Mutating a minibinder against a Micromonosporaceae ricin B lectin domain

The surface covered on this ricin B lectin domain-containing protein consisted mostly of beta strands and adjoining loops, where aromatic and aliphatic side chains lay beside accessible backbone groups. The 65-residue binder reached across it with its N-terminal loop, two helices and the loop after helix 2. None of these binders was made or assayed, so all structures and outcomes are predictions.

Target sequence: MLRRLLAVIVAGLAVTVPMGREEAAAATVTGPFEIVFAHSGKCLDVAGATPLNVQLTQYTCTGAYNTHWYLDWSADRSYFLIRNRATSQCVNVSGNRYLNGQPIIQWPCNAAYNNERFKSMPAPNGYLYIETWLAPNKVVHQQGNQTHTNNAPVTLWDKGANNRNTQVTFIQR

Starting binder: MAFDAQMTKAALDNMTEEEALKALRVYIEAQKKRGGSQSEEEIKADFARLVKARGWDAEKMLAKL

The two are predicted to dock like this:
């Protein structure tokens, strides 16, 4: 009996035992989270919860589901997809091009799409970068480090220790 | 899931113990300030699992918090 509490473990037991069914409840889906830009305090957002493949924006963190995101983890937890709670679509680097300024959009979720795979990386002061899995140092970023307004666009950009608009924190909802 | 629910393996591989503790403090403060759904106790438990998997001494680290 390597694990004491099998079914209870699935329901919330925090145990540091080797792999088992309750340890596999180490989730393949986490969240939902607000994803909050460090410069503005605003949330990664799908404007109006539209089902269309539009560019993402920042918006006041209202608690609405279009500002909430699940993380869908790869089996080895080396990357995740970022799936909107309202639209069920994923954060996507448009056109599979990894250039500064490239629009960050929502698109149907598919783990085979490299441009929907992201990883968290350490940023200064306990914040995180949401870095693309394929292209190092390119991150989800709100365009314009002095831009604090609603509906302002989100793009791909080089990470920056002094650019808080390239840095985020996650709030569990 | 809390702290470990957003942290990729690559993130931990690129952190010192001190940086991970700072990230934990920032995360806890952010949840409190913004009304996140997890308690500090739950967040610390998740952190402990994460850093143990990384090969770190969670009890020693949390004692510094």
């Amino acid at each position: 009996m390597l694990r004491r509490l099998l079914a209870v473990i699935v329901a919330g037991l925090a145990v540091t035992v080797p792999m088992g069914r309750e340890e596999a409840a180490a989730a393949t889906v986490t969240g939902p989270f607000e994803i909050v830009f460090a410069h503005s305090g605003k949330c990664l957002d799908v404007a109006g919860a539209t089902p269309l493949n539009v560019q993402l924006t920042q918006y006041t963190c209202t608690g609405a589901y279009n500002t909430h995101w699940y993380l869908d983890w790869s089996a080895d937890r080396s990357y995740f997809l970022i799936r909107n709670r309202a639209t069920s679509q994923c954060v996507n680097v448009s056109g599979n091009r990894y250039l500064n300024g490239q629009p960050i959009i929502q698109w149907p979720c598919n783990a085979a799409y490299n441009n929907e795979r992201f990883k968290s990386m350490p940023a200064p002061n306990g914040y995180l970068y949401i870095e693309t899995w394929l292209a190092p140092n390119k991150v989800v970023h709100q365009q314009g480090n002095q831009t604090h307004t609603n509906n302002a666009p989100v793009t791909l950009w080089d990470k920056g220790a002094n650019n808080r608009n390239t840095q985020v924190t996650f709030i569990q909802r | 899931m809390a702290f470990d629910a957003q942290m990729t393996k690559a993130a931990l591989d690129n952190m010192t113990e001190e940086e991970a503790l700072k990230a934990l403090r920032v995360y806890i403060e952010a949840q409190k300030k913004r009304g996140g759904s997890q308690s500090e106790e739950e967040i610390k438990a998740d952190f402990a699992r994460l850093v143990k998997a990384r090969g770190w001494d969670a009890e020693k680290m949390l004692a510094k918090l």

Mutations refer to the binder, and each variant was compared with its parent, the best design at that point.

1. The N-terminal loop mutation p.Ala5Thr was disfavored by the calculation. Threonine kept alanine's packing and backbone hydrogen bond with target Thr30 but lost the backbone bond to target Trp73. A beta-branched side chain may have suited this stretch of backbone less well.

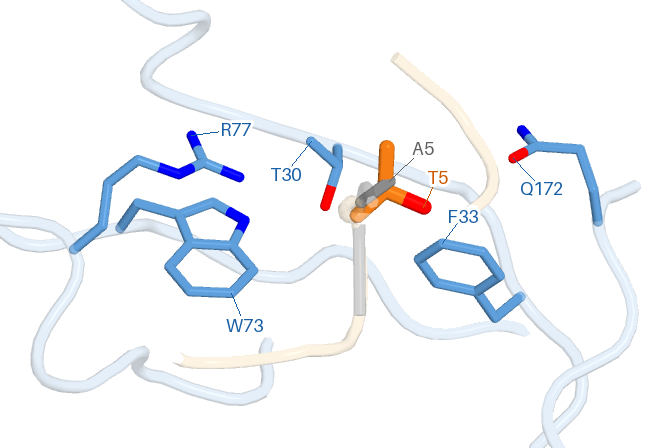
The p.Ala5Thr site, with the old side chain gray, the new one orange, and target residues including Thr30 and Trp73 blue. Dashes in these pictures mark polar contacts in a single prediction; only those that persist from model to model count as bonds in the text.

2. Together, p.Thr8Val in the N-terminal loop and p.Ala30Met in helix 2 were predicted to be very harmful. Binder Thr8 had rested against target Trp73, Phe80 and Lys119 and hydrogen-bonded to Ser120. The binder now adopted a different pose, with Val8 making no lasting contact and Met30 lying against target Thr169 and Ile171. Valine lacks threonine's hydroxyl, a plausible cause, although neither mutation was isolated.

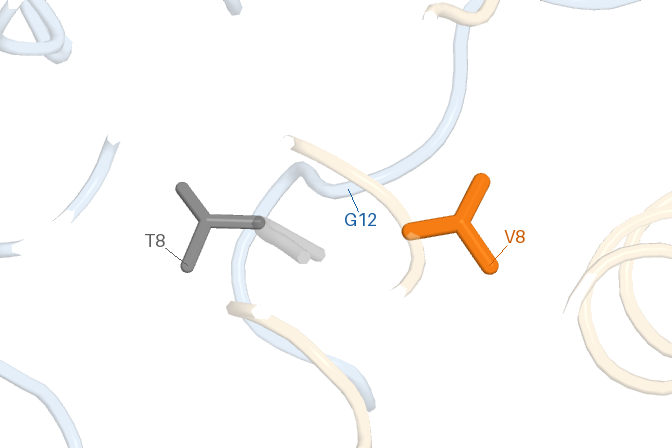
The p.Thr8Val site and target Gly12, with the old binder overlaid on the new pose.

3. In the loop after helix 2, p.Gly36Gln was computed to be unfavorable. Glycine had only grazed target Ile171, Gln172 and Arg173, and glutamine held no contact. Nearby, binder Arg34 changed partners and Ser37 lost its backbone pairing with target Gln172, suggesting that glycine's flexibility helped position its neighbors.

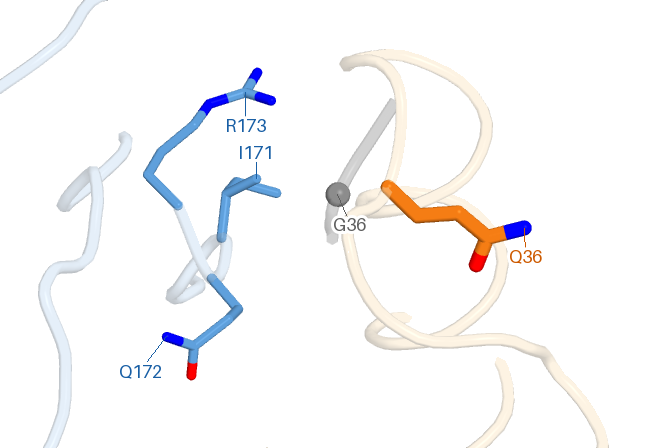
The p.Gly36Gln site with target Ile171, Gln172 and Arg173.

4. The calculation disfavored p.Gln31Asn in helix 2. Glutamine had hydrogen-bonded to the backbone of target Phe170 and Gln172 while leaning on Ile171. Asparagine, one methylene shorter, apparently could not reach those groups. Binder Ser37 and Gln38 also lost their packing against target Gln172.

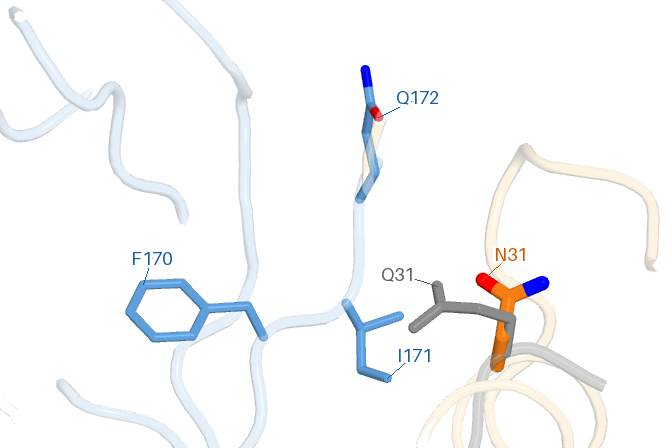
The p.Gln31Asn site with target Phe170, Ile171 and Gln172.

5. Further along helix 2, p.Arg34His was predicted to be helpful, and this variant became the parent. Histidine retained contact with target Val36 and Ile171 and the backbone bond to Arg173, trading a hydrogen bond to Gly41 for packing against Cys61. The compact ring may have fitted this largely nonpolar patch better, though binder Gln6 also shifted from target Leu128 to Phe33.

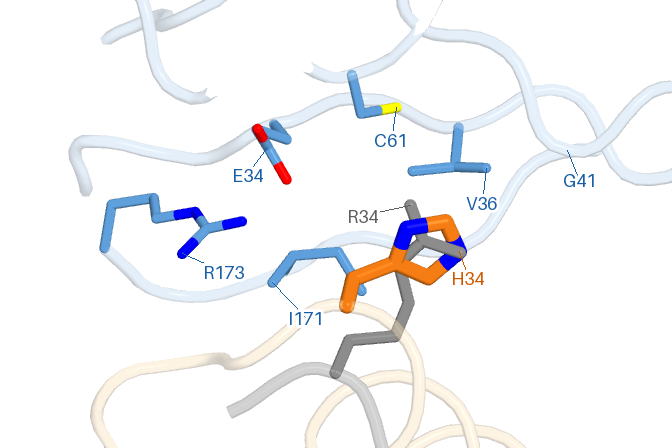
The p.Arg34His site with target Val36, Gly41, Cys61, Ile171 and Arg173.

6. A variant combining p.Met1Gln and p.Ala2Gln at the N terminus, p.Asp13Thr in helix 1 and p.Lys22Arg in helix 2 was strongly disfavored. In the parent, Met1 had brushed target Thr30 and Lys22 had lain against target Asn125, while Ala2 and Asp13 had no regular partners. The variant could not be placed reliably, leaving no new contacts to interpret.

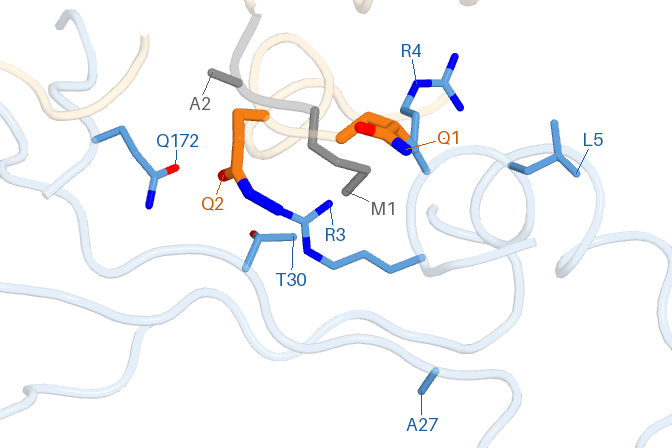
The p.Met1Gln and p.Ala2Gln sites with target residues including Ala27 and Thr30.

7. The helix 2 mutation p.Ala23Glu was computed to be highly unfavorable. Alanine had sat against target Gly126, and with glutamate no dependable binding arrangement emerged. Such a close approach probably left little room to fit or solvate a longer, charged side chain.

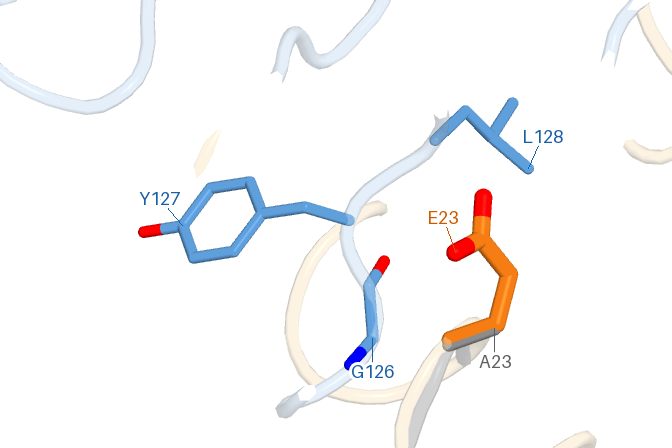
The p.Ala23Glu site with target Gly126, Tyr127 and Leu128.

8. The combination of p.Asp4Glu, p.Gln6Tyr, p.Ala23Ser and p.Gln38Val was favored by the calculation and carried forward. In the N-terminal loop, Glu4 kept the backbone bond to target Arg77, and Tyr6 added target Leu128 to glutamine's contacts with Phe33 and Phe170. Ser23 in helix 2 only skimmed target Gly126, while Val38 in the following loop stayed against target Gln172. An aromatic ring on a hydrophobic patch was an attractive explanation, but the mutations were not separated.

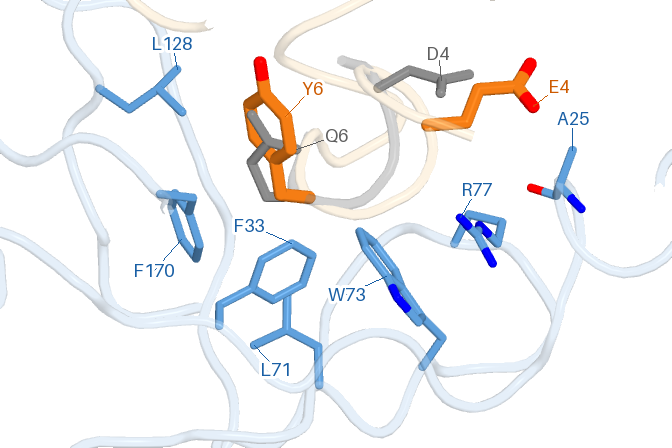
The p.Gln6Tyr and p.Asp4Glu sites with target Phe33, Arg77, Leu128 and Phe170.

9. Pairing p.Tyr6Phe in the N-terminal loop with p.Val26Ile in helix 2 was computed to be favorable, giving a new parent. Phe6 still met target Phe33, Leu128 and Phe170, and Ile26 still met target Gly126 and Tyr127. Binder Met1 gained packing against target Ala26 and Arg77, as did binder Glu4 against Arg77. Removing a hydroxyl from nonpolar surroundings, enlarging the aliphatic side chain, or both could have helped.

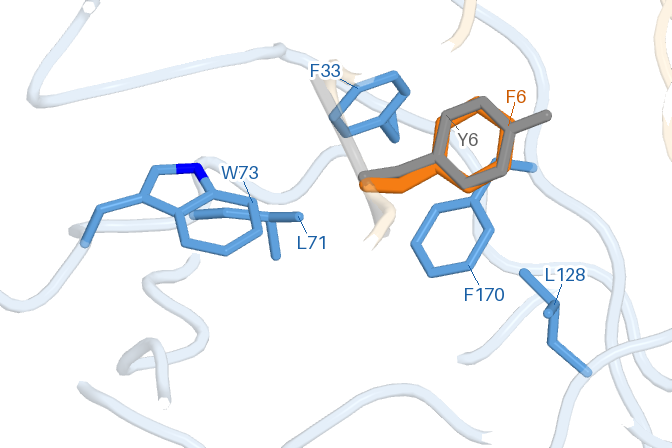
The p.Tyr6Phe site with target Phe33, Leu71, Trp73, Leu128 and Phe170.

10. Introducing p.Ala5Glu with p.Ile26Ser was predicted to be very harmful. In the loop, Glu5 held on to target Thr30 but lost alanine's contact with Phe33. In helix 2, Ser26 gained a hydrogen bond to the backbone of target Asn125 but gave up Tyr127. Both mutations removed packing against an aromatic residue, which the new bond presumably could not repay.

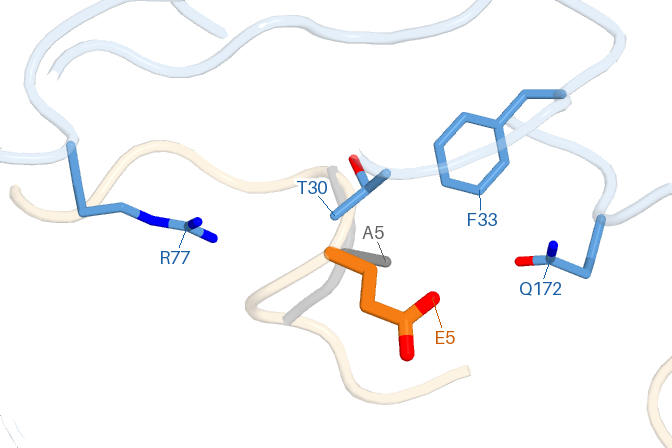
The p.Ala5Glu site with target Thr30, Phe33 and Arg77.

11. In helix 2, p.Tyr27Asn was disfavored. Tyrosine had rested against target Phe170, whereas asparagine hydrogen-bonded to that residue's backbone. The ring's broad surface seemed worth more than the polar bond, although binder Glu4 also lost a salt bridge with target Arg77.

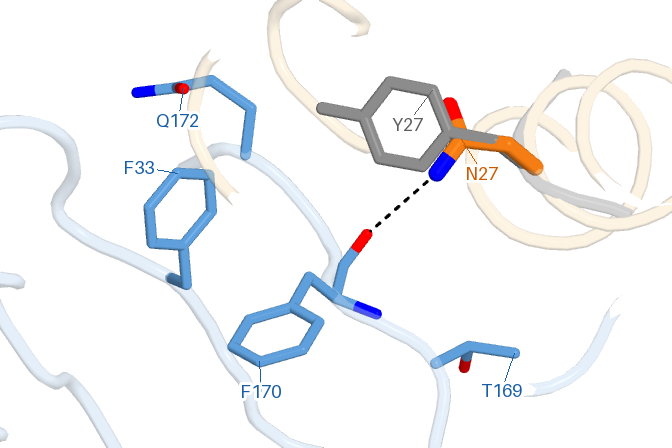
The p.Tyr27Asn site with target Phe33, Thr169, Phe170 and Gln172.

12. On its own, p.Lys22Arg in helix 2 was computed to be highly unfavorable. Arginine lay against target Asn125 as lysine had. Binder Met1 and Glu4 lost their packing at the N terminus, but the local contacts did not explain so large a penalty. This mutation may therefore have contributed to the outcome of variant 6.

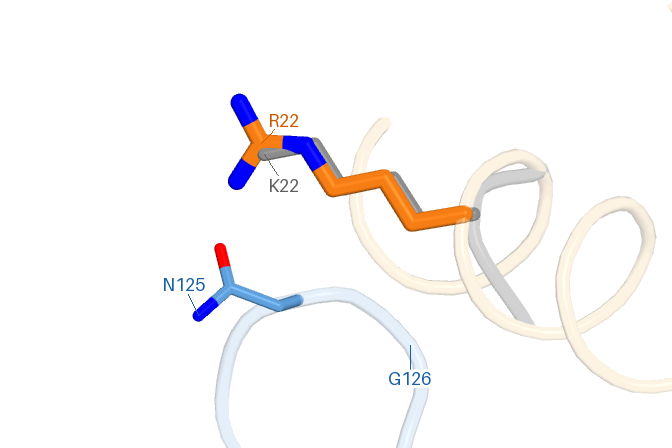
The p.Lys22Arg site with target Asn125 and Gly126.

13. The set p.Met7Leu, p.Ala11Val, p.Lys22Asn and p.Gly36Met was strongly disfavored by the calculation. The parent's loop residue Met7 had touched target Leu128, and its Ala11 in helix 1 had paired backbones with target Ser120. Crowding there was conceivable, but the binder also lost Lys22 and the flexible Gly36. Its placement was too uncertain to single out a cause.

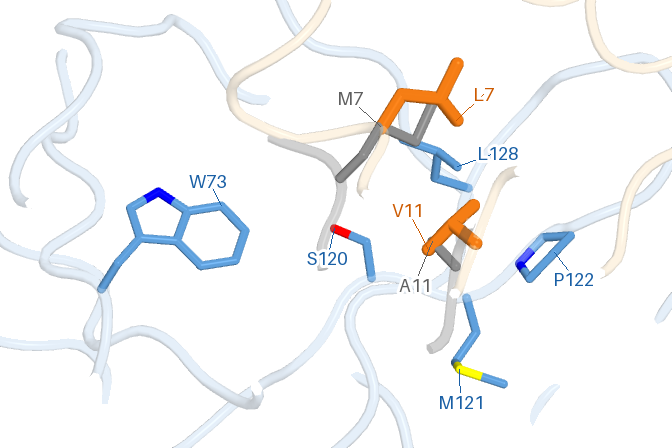
The p.Ala11Val and p.Met7Leu sites with target Ser120, Met121, Pro122 and Leu128.

14. In the loop after helix 2, p.Ser37Thr was predicted to be harmless, with no clear gain, so the parent was retained. Threonine preserved the hydrogen bonds to target Gln172 and the packing against Arg173, losing the bond to the Arg173 backbone. There appeared to be room for the added methyl group.

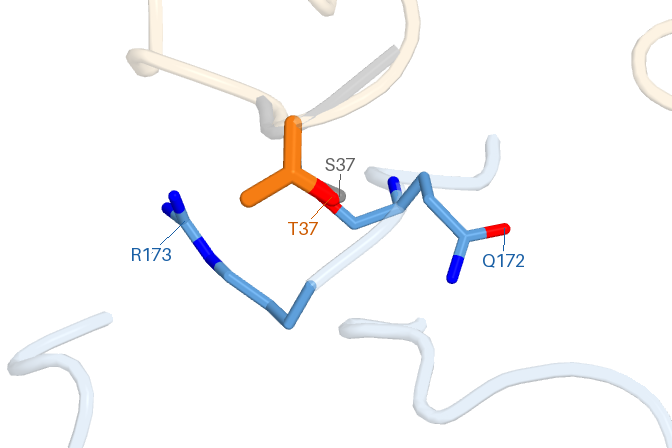
The p.Ser37Thr site with target Gln172 and Arg173.

15. The loop mutations p.Ala5Leu, p.Phe6Leu, p.Thr8Tyr and p.Gly36Gln were jointly computed to be very unfavorable. The pose shifted, leaving Leu5 and Gln36 without persistent partners. Leu6 left phenylalanine's patch for target Thr28, Thr30 and Trp73, while Tyr8 met target Leu128 and lacked threonine's bonds to Ser120. Extra bulk at binder positions 5 and 8 may have pushed the loop out of register.

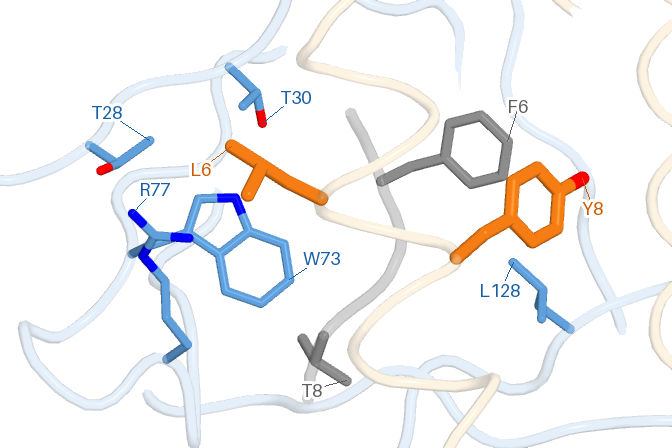
The p.Phe6Leu and p.Thr8Tyr sites with target Thr28, Thr30, Trp73 and Leu128, with the old binder overlaid on the new pose.

16. Combining p.Glu4Tyr, p.Ala5Tyr, p.Ala10Trp and p.Ser37Asn was predicted to be very harmful. In the loops, Tyr4 lost glutamate's salt bridge and other contacts with target Arg77, Tyr5 lost target Phe33, and Asn37 lost serine's side-chain bond to target Gln172. In helix 1, Trp10 covered target Ser78, Lys119 and Met121, where alanine had made little contact. That added surface apparently did not offset the losses, though no single mutation could be blamed.

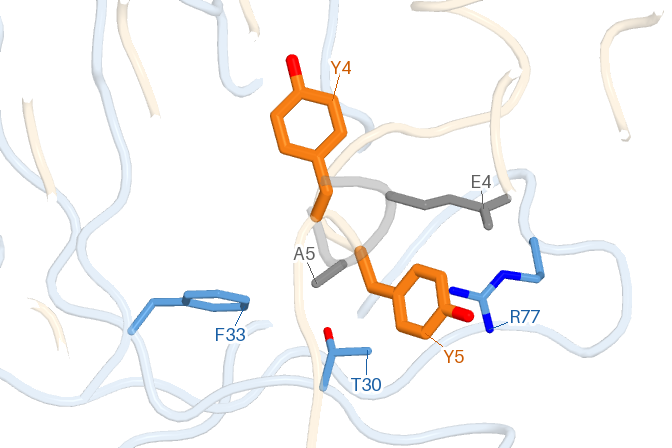
The p.Ala5Tyr and p.Glu4Tyr sites with target Thr30, Phe33 and Arg77.

The best design was variant 9, which was strongly favored over the start and had a confidently predicted interface. Relative to the starting binder it carried p.Asp4Glu, p.Gln6Phe, p.Ala23Ser, p.Val26Ile, p.Arg34His and p.Gln38Val.

Final binder: MAFEAFMTKAALDNMTEEEALKSLRIYIEAQKKHGGSVSEEEIKADFARLVKARGWDAEKMLAKL

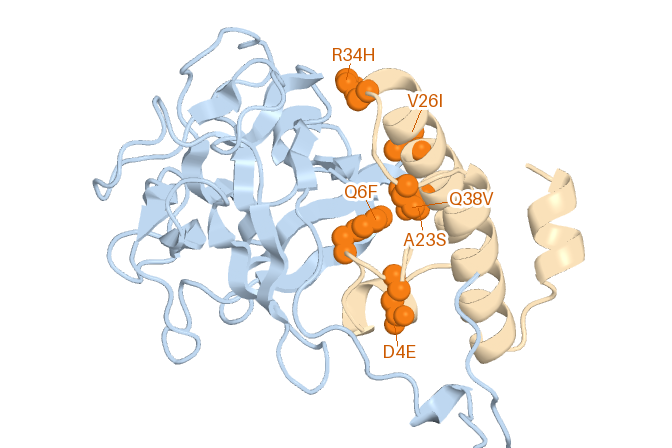
The whole final complex, with the target pale blue, the binder pale orange, and side chains that differ from the start as orange spheres.

In the binder's N-terminal loop, the predictions favored an aromatic residue at position 6 against target Phe33, Leu128 and Phe170, and threonine at 8 for hydrogen bonding to target Ser120. Alongside these went a small alanine at 5 and an acidic residue at 4 beside target Arg77. Apart from position 5, that evidence came from combined mutations.

Along helix 2, they favored lysine at 22, a small residue at 23 facing target Gly126, an aliphatic one at 26 near target Tyr127, and tyrosine at 27 against target Phe170. Glutamine at 31 reached the target backbone, and histidine at 34 sat against target Ile171. The following loop did best with glycine at 36 and serine or threonine at 37. The predictions argued against crowding the small positions, putting arginine at 22, shortening binder Gln31, or trading nonpolar packing for an isolated hydrogen bond.